Engineer: The target is a truncated transcription regulator from Lactococcus garvieae, with this sequence: MINEVMTMGILLNNYQHQLKSLTASELSAFTLMDNQPELILSMNLTSLAQKLCSSNSTLIRLCQKLGFAGFSDFKSEVKRIIEQTKYLSHSSLFESYRFFFNEILPNINRDKLNILRKK

The starting design is a 63-residue minibinder: PKEDVEYFMNGLKSDDSIKRRMSIRPLAVLGYEDEEAYREFRDYIEKNYPELLESFENIVDAL

Predicted starting complex, target first:
């Protein structure tokens, strides 16, 4: 089994530029999956949604916003990425987190405010 | 290393809970490599965000 630390941040490193369109719920599920990406490989959609305190529809929409037709396609690509990338260097990992904090989180907070005001 | 410590400690001090939670892994990696930094991170987490302490320690122990 691949060490959790060796794969942490692998999704952020590969998909950070696709995260701007995510809702807060979708982003939360994404970051929880990125803490332990191996769960994506070992769990079906419903079990993973329950593990992440999310829903099937949230995970399906997340996969589609990342560019996948559905969860099965996403799982296959995550498997490829994990197998190709044994672990991230510390500098690459930290750069991905810096990008997320500087470019993604501020946009999500703005979207939350916009959603509330549109009601 | 010093710049990363400062950056992610500021993330842990953020008023945004997602940013605080996301800072735990980088800080765990940094604390694994520097015992003095580890103690500083652990003490801060335990005092201010004790709900994140188990996650922090689990990551450090897995390294």
């Amino acid at each position: 089994m691949i060490n959790e630390v060796m794969t942490m941040g692998i999704l952020l490193n590969n998909y950070q530029h696709q995260l701007k369109s995510l809702t807060a719920s979708e982003l939360s599920a994404f970051t929880l999956m990125d803490n332990q990406p191996e769960l994506i490989l070992s769990m079906n959609l419903t079990s993973l949604a329950q593990k992440l305190c999310s829903s099937n529809s949230t995970l399906i929409r997340l996969c589609q916003k990342l560019g996948f037709a559905g969860f099965s396609d996403f799982k296959s690509e995550v498997k490829r990425i994990i197998e190709q990338t044994k672990y991230l260097s510390h500098s690459s990992l930290f750069e991905s987190y810096r990008f997320f904090f500087n470019e993604i989180l501020p946009n999500i907070n703005r979207d939350k405010l916009n959603i509330l005001r549109k009601k | 290393p010093k710049e990363d410590v400062e950056y992610f400690m500021n993330g842990l001090k953020s008023d945004d809970s997602i940013k605080r939670r996301m800072s735990i892994r980088p800080l765990a990696v940094l604390g694994y490599e520097d015992e003095e930094a580890y103690r500083e991170f652990r003490d801060y987490i335990e005092k201010n965000y004790p709900e994140l302490l188990e996650s922090f320690e689990n990551i450090v122990d897995a390294l």

What is the site like?

Analyst: It is mostly helical, with aromatic target residues such as Phe94, Tyr97 and Phe101 alongside polar ones such as Thr31 and Arg98. The binder's first two helices lie against it. Every structure and binding effect here is computed, not measured.

Engineer: The first step is D16H, in the loop between those helices. How does it fare?

Analyst: It scores above the start and becomes the baseline. Asp16 hydrogen-bonds to target Asn109, whereas His16 rests against target Leu116, where a ring may suit better than a carboxylate. Binder Arg25 also shifts from target Asn35 to Leu93 and the backbone of Val5 and Met8.

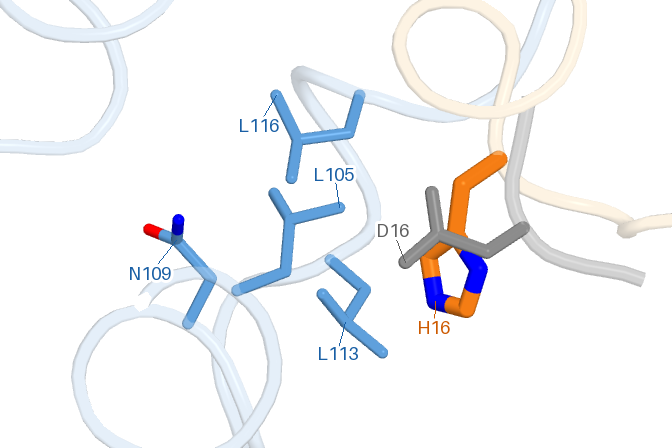
D16H, with the old side chain gray, the new one orange, and target Leu105, Asn109, Leu113 and Leu116 blue. Only one of the repeated predictions is pictured each time, with dashes for its possible hydrogen bonds; some don't hold up in repeat predictions, and the text doesn't count them.

Engineer: What about M22F, in helix 2?

Analyst: Predicted affinity falls, so Met22 stays. Both side chains meet target Thr31, Tyr97, Phe100 and Phe101, but with the ring, binder Arg21 loses target Leu32 and binder Arg25 loses its bond to target Met8. Flexible methionine probably fits this pocket more easily.

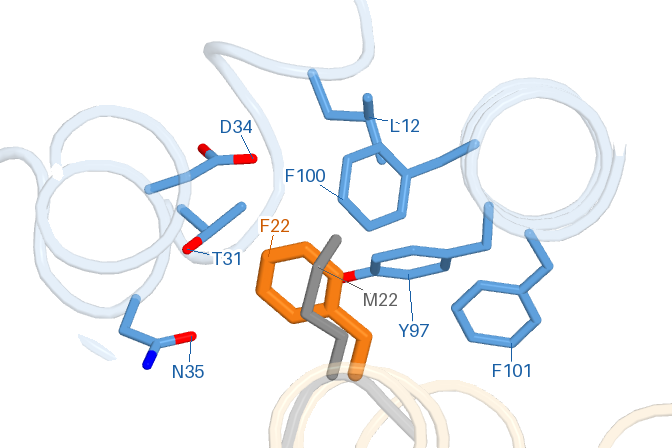
M22F among target residues including Thr31, Tyr97, Phe100 and Phe101.

Engineer: And E3F, in helix 1?

Analyst: It comes out far behind in the prediction. Glu3 only grazes target Arg98, yet the variant cannot be placed reliably. Losing a negative charge near that arginine may matter, but so faint a contact hardly explains the drop.

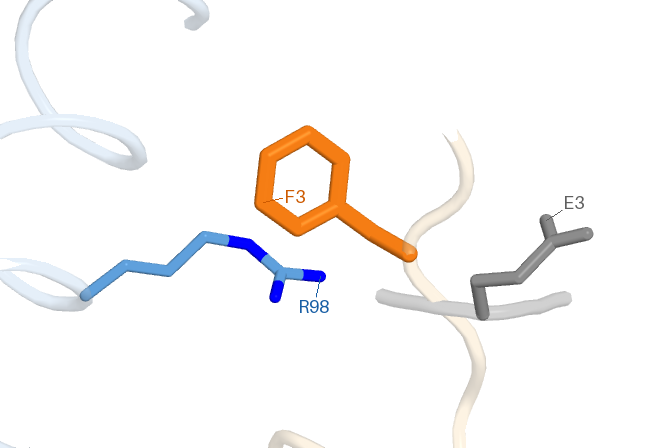
E3F overlaid on the earlier pose, beside target Arg98.

Engineer: What does Y7Q+S17M do, across helices 1 and 2?

Analyst: The calculation strongly disfavors it and finds no dependable binding arrangement. In the baseline, Tyr7 lies against target Arg98 and Phe101 and hydrogen-bonds to Asn102, while binder Ser17 bonds to the backbone of target Leu116. Glutamine lacks the ring and methionine the hydroxyl, so either edit could be responsible.

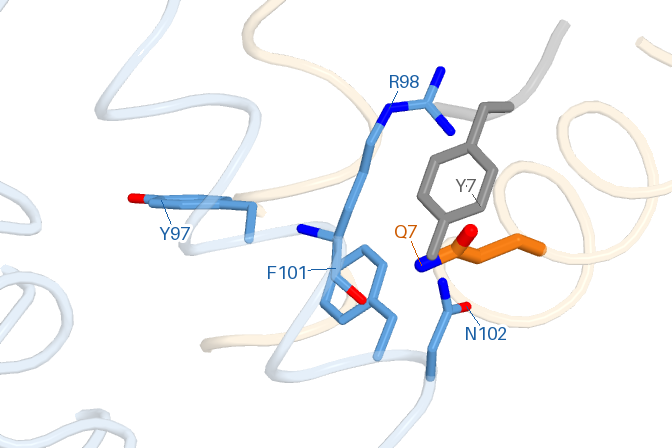
Y7Q overlaid on the earlier pose, with target Tyr97, Arg98, Phe101 and Asn102.

Engineer: How about F8I, in helix 1?

Analyst: It scores far below the baseline, with its placement uncertain. Phe8 nestles among target Phe94, Tyr97 and Phe101. Isoleucine is also hydrophobic, but its shorter, branched shape probably cannot span those rings.

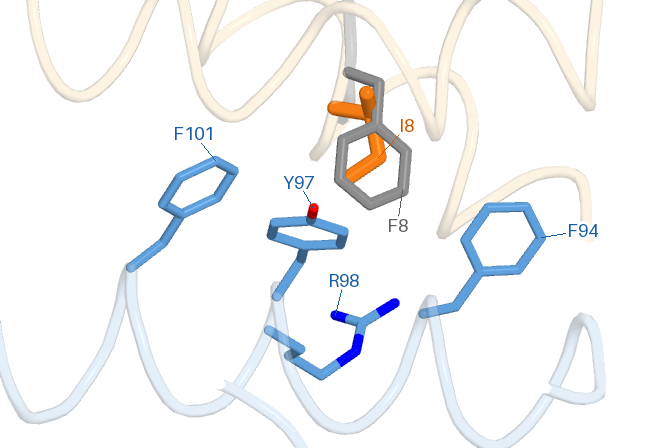
F8I with target Phe94, Tyr97, Arg98 and Phe101.

Engineer: What happens with R21T+E33M, both in helix 2?

Analyst: The pair comes out behind in the prediction. Arg21 hydrogen-bonds to target Thr31 and leans on Leu32, while the shorter Thr21 merely brushes target Asn35. Binder Met33 meets target His90 more fully than Glu33 does, and binder Arg25 swings back toward target Asn35. The lost contacts may outweigh the new ones, but the edits are not separated.

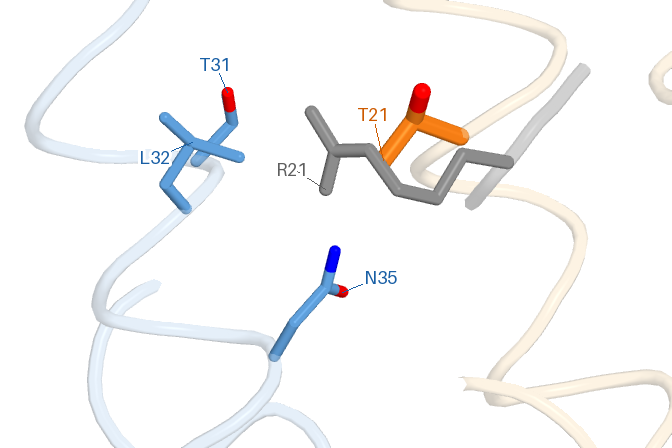
R21T near target Thr31, Leu32 and Asn35.

Engineer: And D15N, in the loop after helix 1?

Analyst: It scores about level, so the baseline stands. Asp15 only skims target Arg117 and Lys118, and Asn15 has no lasting contact. The negative charge seems to contribute little.

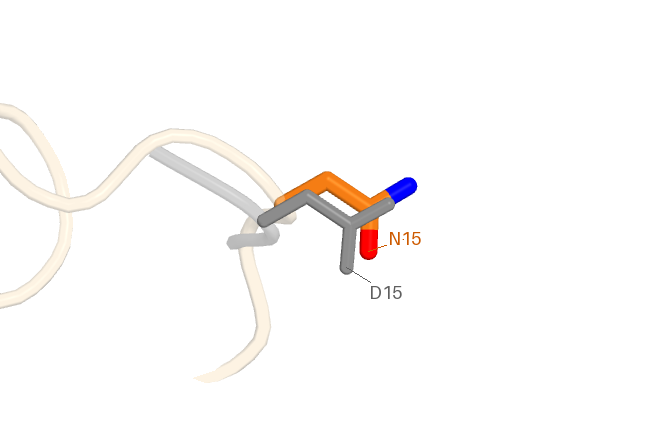
D15N, with no target residue near enough to draw.

Engineer: What about M22R+V29E, in helix 2?

Analyst: Predicted affinity falls sharply, and no trustworthy complex emerges. Met22 sits in the target's largely aromatic pocket, and binder Val29 touches target His90 and Phe94. Both edits put a charge where a nonpolar side chain was packed, which is plausibly costly, though their shares are unknown.

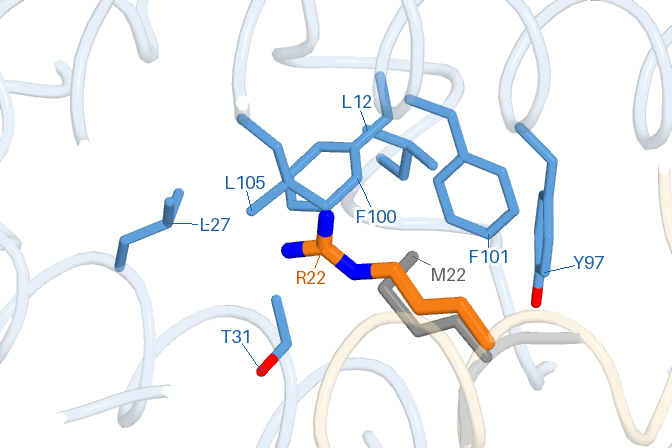
M22R overlaid on the earlier pose, with target residues including Thr31, Tyr97, Phe100 and Phe101.

Engineer: How does D15Q compare?

Analyst: Predicted affinity is essentially unchanged, and Asp15 stays. The longer glutamine turns a glancing contact with target Arg117 into packing and hydrogen bonds. At this probably exposed edge, such bonds may simply replace bonds to water.

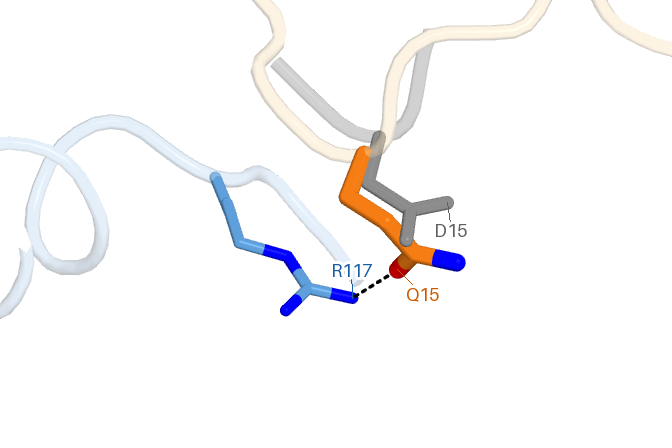
D15Q beside target Arg117.

Engineer: And L30I, in helix 2?

Analyst: The calculation has no real preference, so Leu30 remains. Both isomers rest on target Phe94, which apparently accepts either branching pattern.

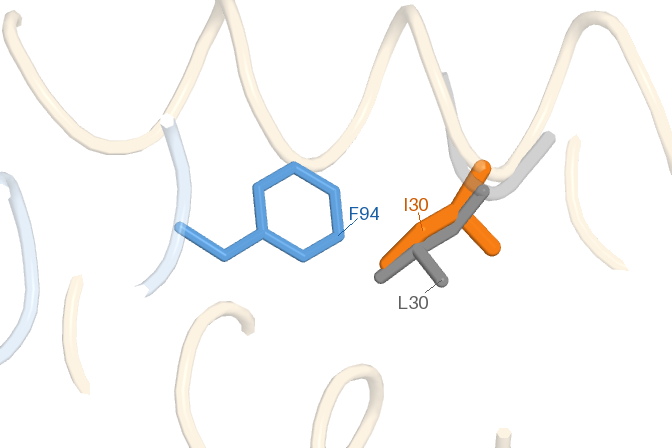
L30I beside target Phe94.

Engineer: What does I18Y do, early in helix 2?

Analyst: It scores below the baseline. Ile18 contacts target Ser28, Phe100 and Leu116, and tyrosine trades Ser28 for Thr31. Binder Arg21 meanwhile loses its hold on target Thr31 and Leu32, suggesting that the larger ring crowds it out.

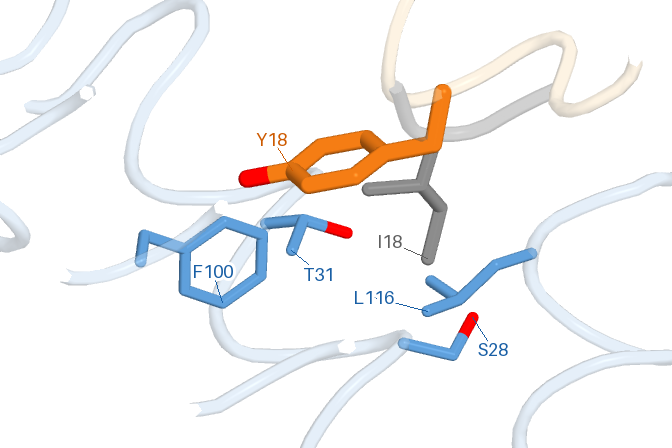
I18Y with target Ser28, Thr31, Phe100 and Leu116.

Engineer: What about R25S, midway along that helix?

Analyst: It comes out about even in the prediction and is not kept. Arg25 bonds to the backbone of target Val5 and Met8 and reaches Leu93. Ser25 still touches target Met8, adds Tyr97 and hydrogen-bonds to Asn35, so one set of contacts seems to substitute for the other.

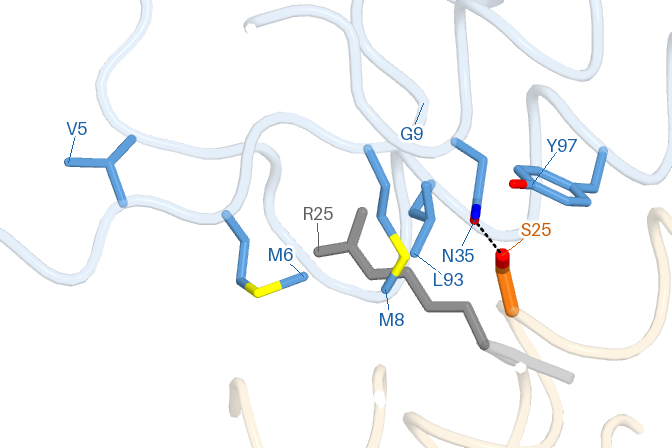
R25S with target residues including Val5, Met8, Asn35, Leu93 and Tyr97.

Engineer: And I59V, in helix 4?

Analyst: Predicted affinity rises, so the baseline now carries D16H+I59V. Valine is one carbon smaller and meets the same target residues, Val5 and Met8. It may fit more comfortably, but the contacts do not explain the gain.

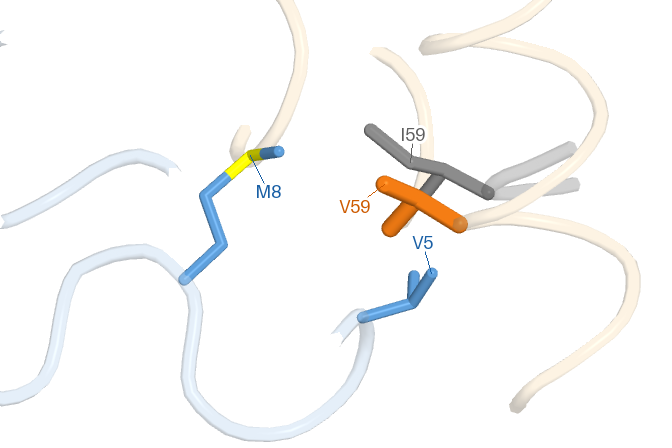
I59V beside target Val5 and Met8.

Engineer: How does H16D+R25K fare?

Analyst: It scores far below the new baseline. There, His16 lies against target Leu113 and Arg117, whereas Asp16 scarcely reaches target Leu105 and Asn109. Lys25 bonds to target Asn35 but gives up arginine's contacts with Leu93, Tyr97 and the Met8 backbone. Undoing the earlier histidine gain probably contributes, but lysine's own effect is unknown.

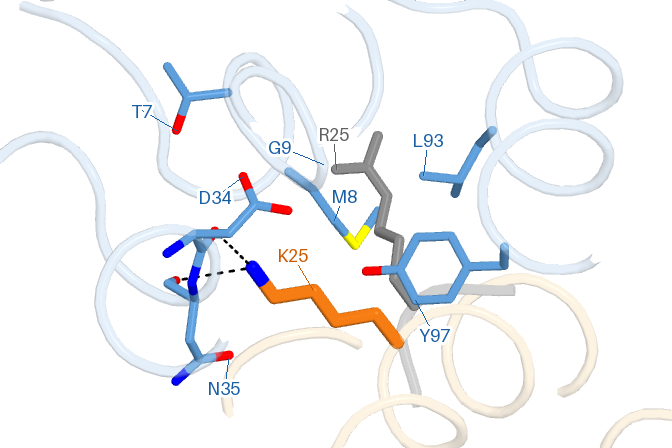
R25K with target residues including Met8, Asn35, Leu93 and Tyr97.

Engineer: What about V29D, in helix 2?

Analyst: It is heavily disfavored by the calculation, which cannot settle on a placement. Val29 covers part of target His90 and Phe94. A carboxylate may be hard to accommodate there in this particular sequence.

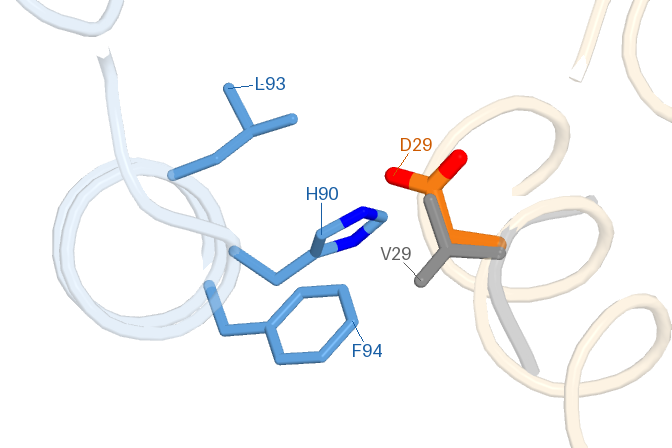
V29D with target His90, Leu93 and Phe94.

Engineer: And V29Y+N58D, in helices 2 and 4?

Analyst: That pair comes out far behind in the prediction. Tyr29 keeps valine's partners, target His90 and Phe94. Asp58 loses asparagine's faint touch on target Val5, and binder Ile18 loses target Thr31. Added bulk or charge could be responsible, but these small contact changes leave the large drop unexplained.

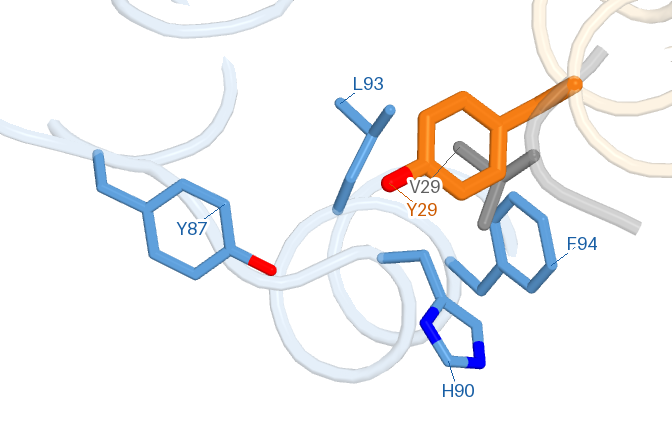
V29Y with target Tyr87, His90, Leu93 and Phe94.

Engineer: What does V29D+Y49H do, pairing helix 2 with a loop?

Analyst: It scores far above the baseline, and both edits are carried forward. Asp29 sits against target His90 and Phe94 as valine does, and neither Tyr49 nor His49 holds a steady target contact. Binder Arg25 and Val59 gain target Met6, contacts with target Val5 are lost, and binder Glu33 switches from hydrogen bonding to packing at target His90.

Since V29D alone scores far below the same baseline, Y49H makes the difference when Asp29 is present. It might act through the binder's own fold, but the contacts do not show how, and its effect alone is unknown.

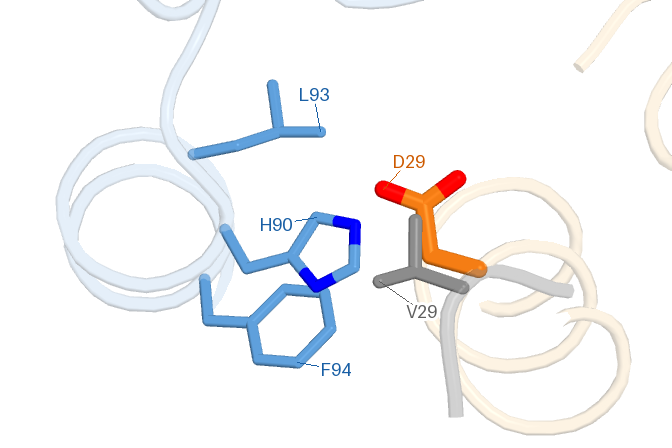
V29D in the paired variant, with target His90, Leu93 and Phe94.

Engineer: How about D4E+L30S, in helices 1 and 2?

Analyst: Predicted affinity falls steeply. Glu4 preserves aspartate's contact with target Phe94 and its salt bridge to Arg98, but Ser30 hardly reaches the target Phe94 ring that leucine covers. Binder Arg25 also loses target Met6, and binder Glu33 loses target His90. Reduced hydrophobic cover is a plausible cause, though neither edit is isolated.

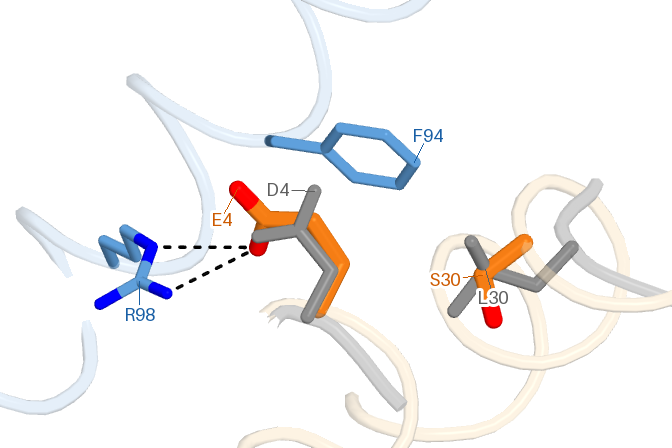
D4E+L30S with target Phe94 and Arg98.

Engineer: Which design is best overall?

Analyst: D16H+V29D+Y49H+I59V, which scores far above the start and has a confidently predicted interface. Its sequence is: PKEDVEYFMNGLKSDHSIKRRMSIRPLADLGYEDEEAYREFRDYIEKNHPELLESFENVVDAL

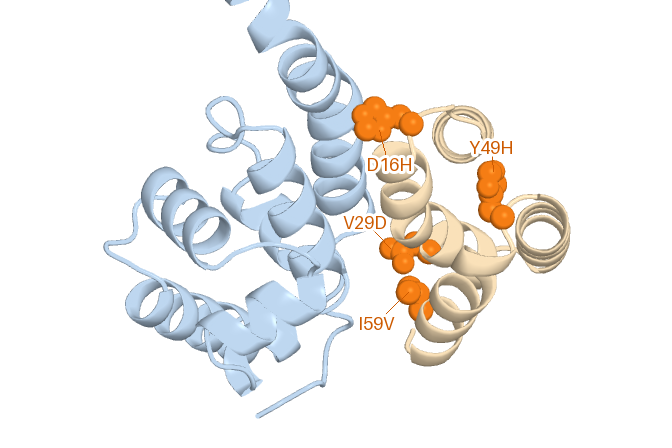
The final complex, with the target pale blue, the binder pale orange and the side chains that differ from the start as orange spheres.

Engineer: So what does this target want from a binder?

Analyst: The predictions favor close nonpolar cover of target Phe94, Tyr97, Phe100 and Phe101. On the binder, that means aromatic Tyr7 and Phe8, flexible Met22, compact Pro26, isoleucine over tyrosine at 18, and leucine or isoleucine at 30. Around this core, binder Asp4 pairs with target Arg98, and binder Arg21 bonds to target Thr31. Histidine is favored at binder position 16 and valine at 59, while 15 tolerates amides and 25 accepts arginine or serine.

The calculation disfavors phenylalanine at binder position 3 or 22 and isoleucine at 8, as well as paired edits that remove the ring at 7, charge 22, or shorten 21 or 30. Binder Asp29 is favored only alongside His49, so the predictions support keeping those two together.